The target was the halobacterial output domain-containing protein from Natrialbaceae.

Target sequence, possibly a single domain: MGDSNETVEVSLREENRNPKPSIVTTEAIATFEEVEPESLPMTRGIRLYDHIDPEALDKLVSGDVDVSICFGIEGYQVKITNSKLTVEEA

Starting minibinder: MSVAEILRSMFRISERLGAGGSISITVGPPDPDDPDYVIVIVEIKDKNGKIDLYRYREPAPKKKKKKN

This is the structural model for those sequences.
Amino acid sequence: MGDSNETVEVSLREENRNPKPSIVTTEAIATFEEVEPESLPMTRGIRLYDHIDPEALDKLVSGDVDVSICFGIEGYQVKITNSKLTVEEA
Amino acid sequence: MSVAEILRSMFRISERLGAGGSISITVGPPDPDDPDYVIVIVEIKDKNGKIDLYRYREPAPKKKKKKN
């Protein structure tokens, strides 16, 4: 804490919630950008689907296989497992 | 092929692997030899511990955020 190196960390195994990784990723980036998630494409040119297939991501992470996915999107580094998702400025 | 197509392929593979297997996908930085491309590393481990590694070289989709 103290630097501009912030990290958003979200549990994907919360009670009653089972948030889709594609949505959580978009929401986390929107928090960094200080905009609404739905405005990311128009205001920042940030589109998850330009970098990764959101449906495939969600299906892969929700399955029975242990999964670890790491990719960059527009200056952010995203890391996703079955139980956790992190986004940080790269 | 694209990172999107790679993910779809890995989902299909995950259905065959089933519980006990693992898949790790890393979309790395631009290729040092050609920065317009990224390297994607996929490690697939089945429930018996057999490991397959795949390395893909895909066009980098990212654009700089830049204002006119």

All structures and binding changes here came from a computer model's assessment of each variant, not from measurement.

With R8K, M10F, F11Q and T26L, the first mutant was predicted to roughly match the starting binder. Its Lys8 lost the salt bridge Arg8 had made with target Asp53, while Gln11 kept the phenylalanine's contacts with target Lys59 and Leu60 and added Ala56. Binder Leu26 sat more snugly against target Cys70, and position 10 still only grazed target Leu60. Gains may have offset losses, and the start remained the working design.

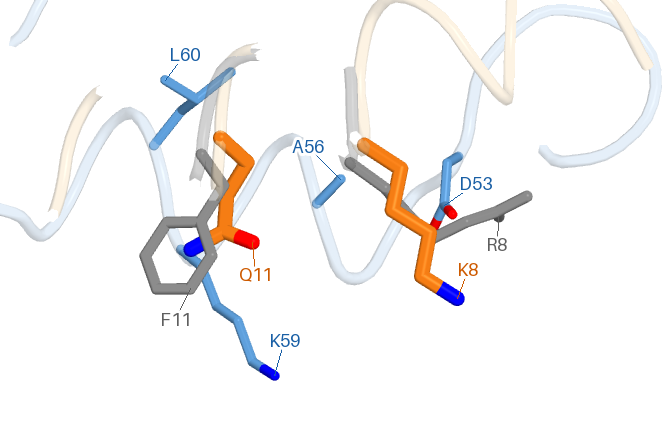
F11Q and R8K are shown with target Asp53, Ala56, Lys59 and Leu60, with old side chains gray, new ones orange and target residues blue. Only one of the repeated predictions is pictured each time, with dashes for its possible hydrogen bonds; a bond that most other predictions lack is treated as absent in the text.

The V3A, R8K, L17F and K63R mutant was expected to be far less able to bind. Lys8 kept the binder's salt bridge this time, but Phe17 lost the leucine's packing against target Val65, and Ala3 and Arg63 gave up faint contacts with target Ile52 and Glu74, respectively. These modest changes did not explain so large a drop.

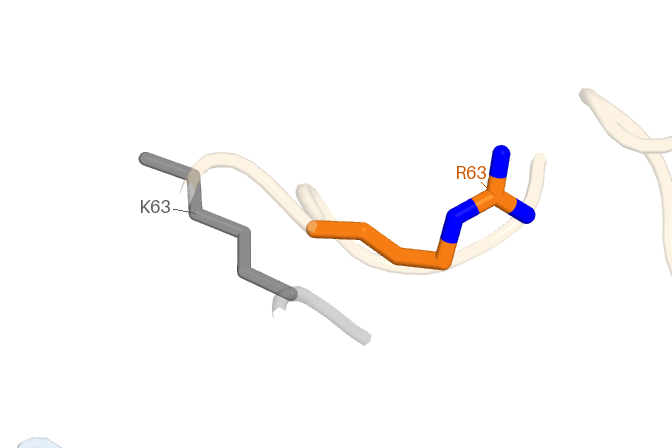
K63R is shown with no target residue near enough to draw.

The modelled effect of K64R alone was about neutral. Neither side chain in this binder loop engaged the target steadily. Binder Lys65 left target Ile46, as in both earlier mutants, so that contact appeared dispensable.

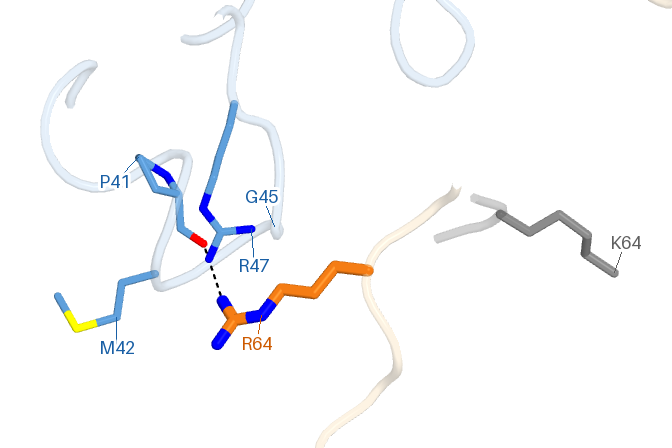
K64R is shown with target Pro41, Met42, Gly45 and Arg47, the old binder overlaid on the new pose.

All told, the A19S, S22N, I25L and K63E mutant was predicted to bind more weakly. On the binder's first strand, Leu25 preserved the backbone hydrogen bonds to target Ser68 and Cys70, and Asn22 added a bond to the backbone of target Asp66. Binder Glu63, however, put a negative charge beside target Glu74. Repulsion was one plausible cause, and the loss of a strand-favoring, beta-branched isoleucine was another.

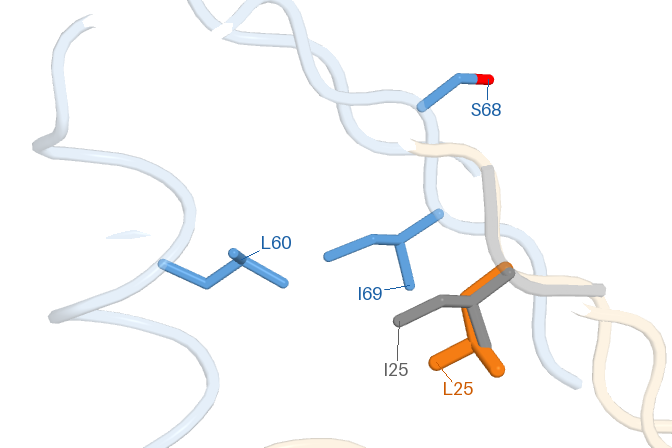
I25L is shown with target Leu60, Ser68 and Ile69.

For L7N, S14W, G21W and K62S, the computed binding outlook was strongly negative. Leu7, on the binder's helix, had rested against target Ile52, Ala56 and Leu57, whereas polar Asn7 met Asp53 instead. Binder Trp14 lay against target Leu60 rather than Val65, and binder Ala4 and Arg8 both lost hold of target Asp53. A loosened helix probably did the harm, though no single substitution could be blamed.

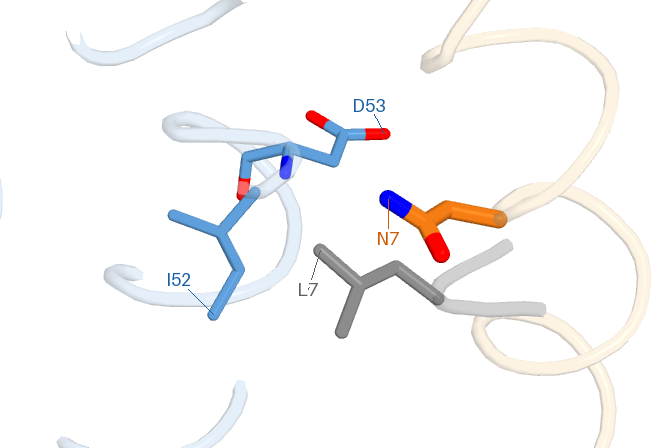
L7N is shown with target Ile52 and Asp53, the old binder overlaid on the new pose.

Against S14Y, S22H, P61N and K63R, the working design was predicted to remain much the better binder. The new Tyr14 hydrogen-bonded to the target backbone at Asp64 and Val65, and His22 did so at Asp66. Yet binder Ile23 came away from target Val65, and Asn61 lost the proline's contact with target His51. The added polar bonds apparently could not make up for the lost packing.

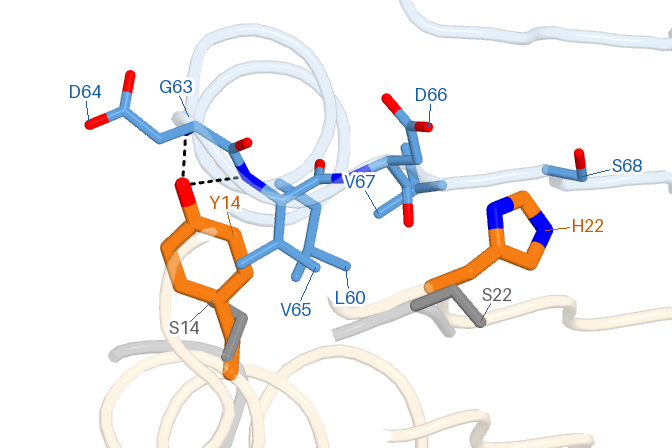
S14Y and S22H are shown with target Leu60 and Gly63 through Ser68.

I25S alone was expected to leave the binder less able to bind. Serine still touched target Ile69 and bonded to the backbone of Cys70, but the pose shifted, and binder positions 25 and 27 both lost their backbone-to-backbone pairing with that cysteine. Binder Val27 also left target Phe71. The isoleucine's nonpolar bulk seemed to help hold the paired strands together.

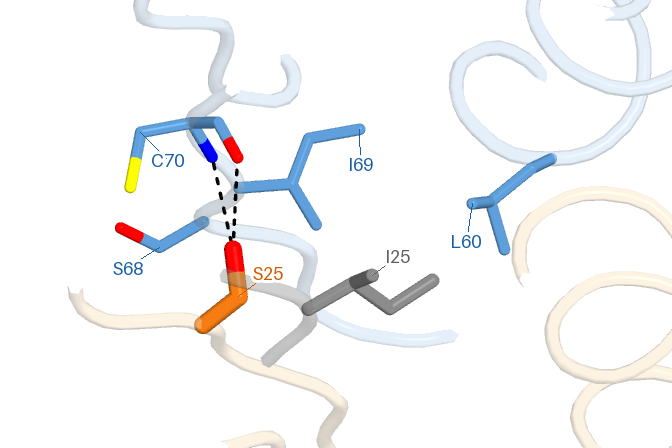
I25S is shown with target Leu60, Ser68, Ile69 and Cys70.

The predicted effect of A19H, G21F, S22Y and I25L was negative. The binder's His19 pressed closer to target Asp64, its Tyr22 reached target Ser68, and strand pairing survived, although its Leu17 left target Val65. The contacts offered no clear cause. Both mutants carrying I25L had now fared worse, which cast suspicion on leucine without isolating it.

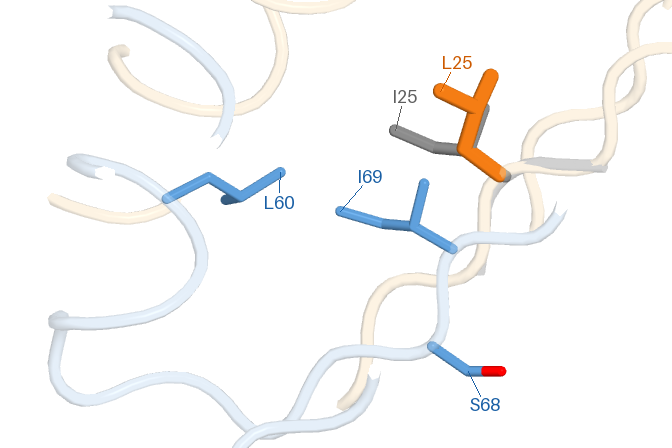
I25L is shown in this mutant beside target Leu60, Ser68 and Ile69.

Taken together, A4K, G21A, T26I and K64R were predicted to strengthen binding. Where binder Ala4 had met only target Asp53, Lys4 also lay along Tyr49, Asp50 and Ile52 and hydrogen-bonded to the Tyr49 backbone. Binder Ala21 added a methyl group against target Val65, while Ile26 merely brushed target Cys70, as threonine had. Binder Arg64 formed a salt bridge with target Asp50, despite the like charge of target Arg47 nearby. Since K64R alone had been neutral, the gain probably required at least one of the others. All four were carried into the new working design.

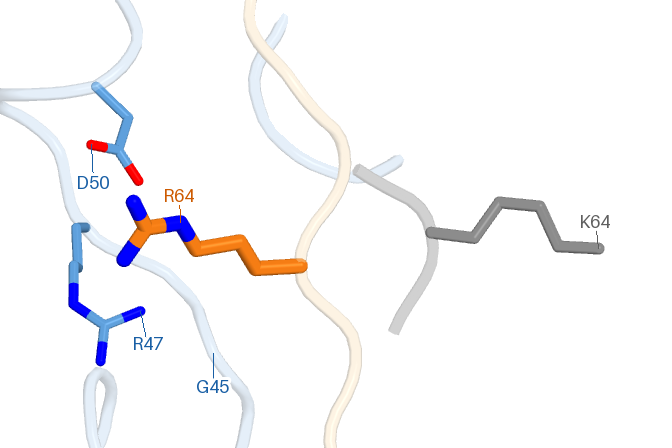
K64R is shown with target Gly45, Arg47 and Asp50, the old binder overlaid on the new pose.

For R8K, M10V, S14Y and I23M, the modelled outlook was strongly negative. Binder Tyr14 again bonded to the target backbone, now at Leu60 and Gly63, but Met23 and Ala21 of the binder lost the packing against target Val65. Binder Val10 made no lasting contact. As with the earlier tyrosine, a large ring may have crowded its neighbors away from that target valine.

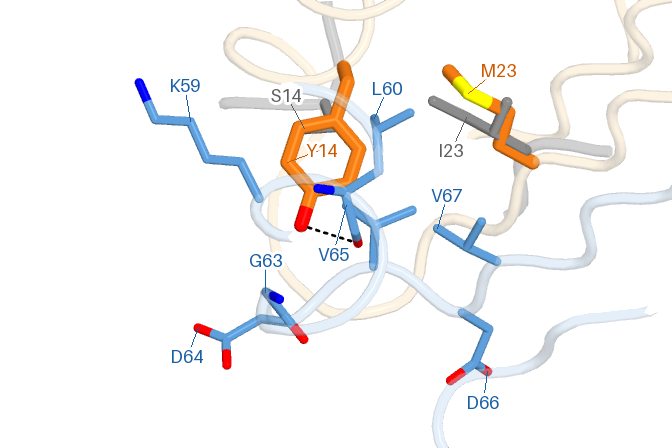
S14Y and I23M are shown with target Lys59, Leu60 and Gly63 through Val67.

Set against L7R, F11W, S22H and K63I, the working design was predicted to bind far better. Binder Arg7 touched target Asp53 and Ala56 but abandoned Ile52, Leu57 and Leu60. Binder Trp11 kept its contact with target Lys59, and His22 gained contacts along the target strand. Placing a charge at a hydrophobic patch was the likeliest cause.

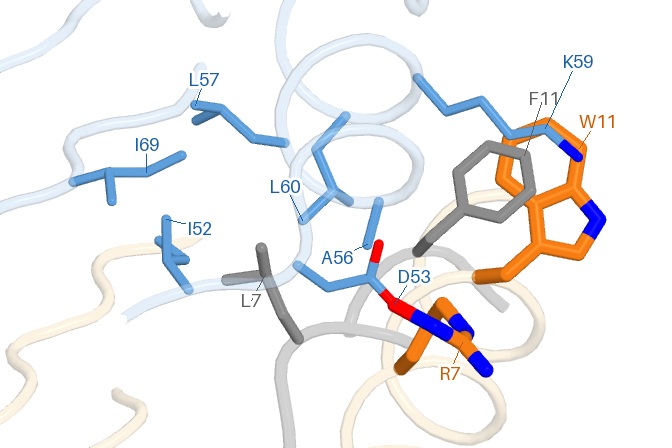
L7R and F11W are shown with target residues including Ile52, Asp53, Leu57 and Lys59.

F11A was expected to leave the binder about as able to bind as before. Alanine touched target Ala56 in place of Lys59, and binder Leu7 slipped off target Leu60. The ring at position 11 therefore seemed to contribute little, though the working design kept it.

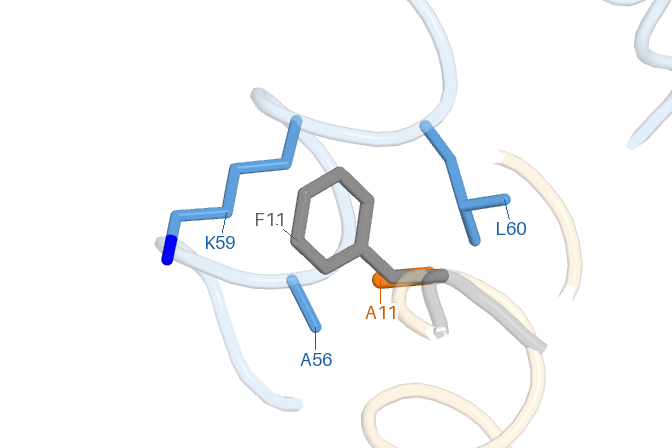
F11A is shown with target Ala56, Lys59 and Leu60.

The computed effect of V3Q, F11Q, S22Y and I23H on binding was severely negative. The binder could not be placed reliably, so no contacts could explain the result. A polar ring replacing binder Ile23, which had rested on target Val65, was one possible cause.

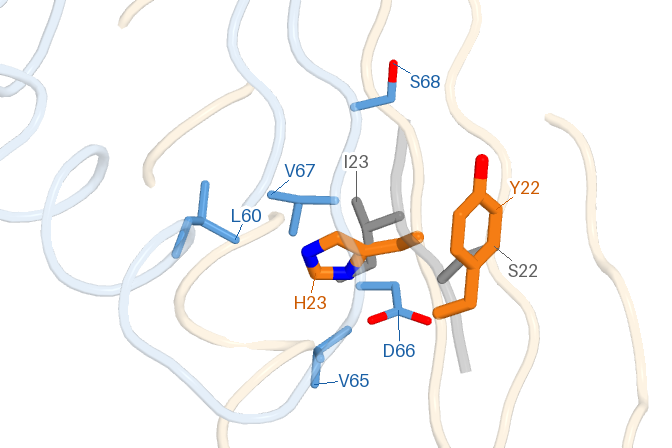
I23H and S22Y are shown with target Leu60 and Val65 through Ser68.

Overall, the L7V, A19L, I23M and K65M mutant was predicted to bind more weakly. The binder's shorter Val7 retained target Ile52 and Ala56 but no longer reached Leu57 or Leu60. Its Met23 kept the backbone bonds while trading target Val65 for Leu60. Closer contact between binder Leu19 and target Asp64 apparently did not compensate.

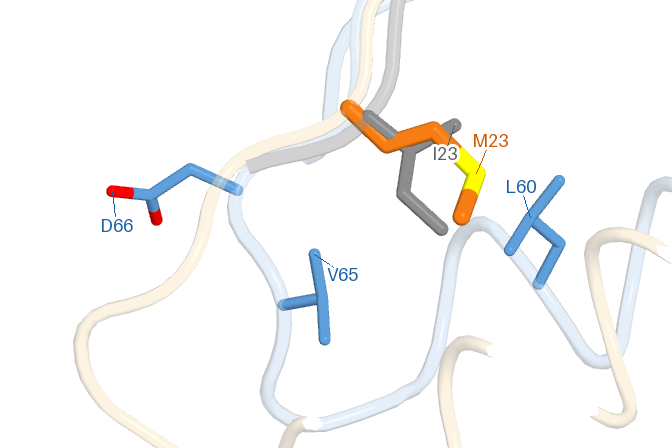
I23M is shown with target Leu60, Val65 and Asp66.

For L7F alone, the predicted binding outlook was positive. Phenylalanine kept target Ile52 and Leu57, gave up Ala56 and Leu60, and reached Ile69 on the target strand. The larger nonpolar ring probably filled the space between the target's helix and strand better, consistent with the poorer results of mutants bearing asparagine, arginine or valine there. L7F joined the working design.

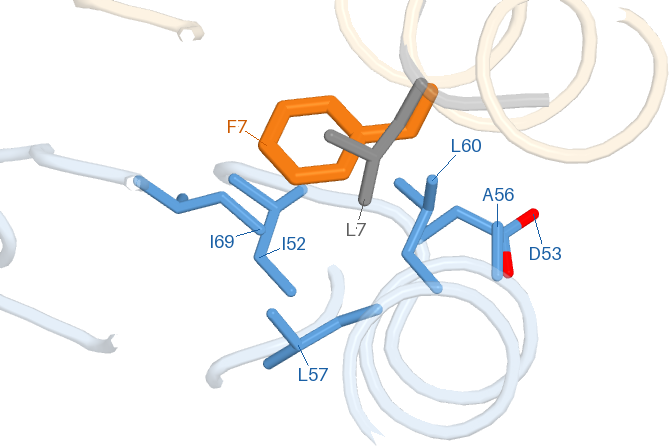
L7F is shown with target Ile52, Asp53, Ala56, Leu57, Leu60 and Ile69.

With R8M, A19S, I26A and V27S, the binder was predicted to fall far short of the working design. Its uncharged Met8 lost the salt bridge to target Asp53, and its Lys4 lost both the bond to target Tyr49 and the contact with Ile52. Binder Ser27 still met target Cys70 and Phe71, but removing adjacent beta-branched residues may have weakened the strand. The helix and strand effects could not be separated.

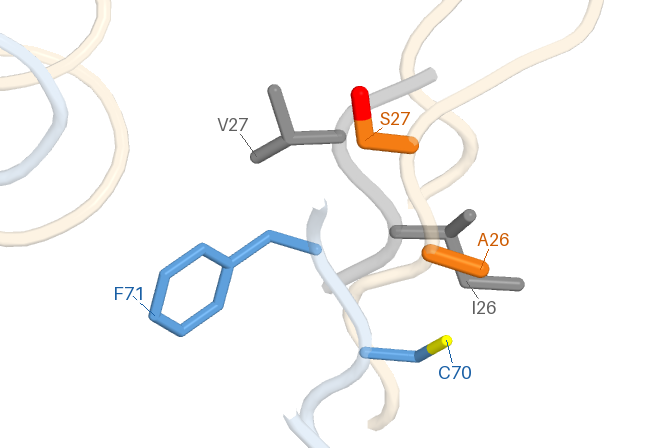
V27S and I26A are shown with target Cys70 and Phe71.

S14D alone was expected to leave the binder far less able to bind. Aspartate kept the serine's contact with target Val65 and added Leu60. The likely cost was stripping water from a carboxylate between nonpolar side chains. Ser14 was retained.

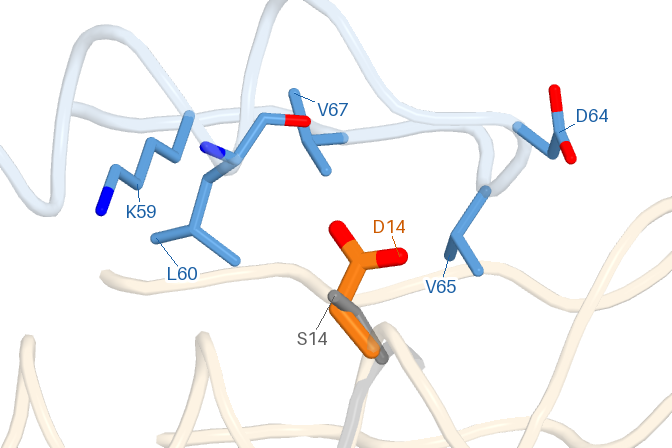
S14D is shown with target Lys59, Leu60, Asp64, Val65 and Val67.

The best design carried A4K, L7F, G21A, T26I and K64R. It had a confidently modelled interface and was predicted to bind far better than the start.

Final sequence: MSVKEIFRSMFRISERLGAGASISIIVGPPDPDDPDYVIVIVEIKDKNGKIDLYRYREPAPKKRKKKN

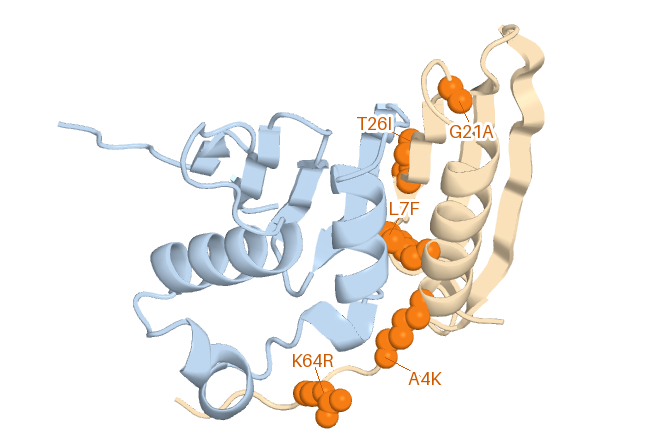
The final complex is shown with the target pale blue, the binder pale orange and the substituted side chains as orange spheres.

The predictions favored a binder that paired a strand with target Asp66, Ser68 and Cys70 and backed it with beta-branched, nonpolar side chains: Ile23, Ile25 and Val27 against target Val65, Ile69 and Phe71, respectively. On the binder's helix they favored a large hydrophobic residue at position 7, with phenylalanine the best tried, and a small, uncharged serine at 14. Binder Lys4, Arg8 and Arg64 around target Asp50 and Asp53, and Ala21 beside target Val65, also suited the site, although their support came only from combined substitutions. Binder position 11 tolerated alanine.

The clearest things to avoid were aspartate at binder position 14 and serine at 25, each unfavorable alone. Combined mutants also argued against bulky rings at 14, short or polar side chains at 7, and replacing Ile23. Extra hydrogen bonds did not rescue predicted binding when the packing around target Val65 was lost.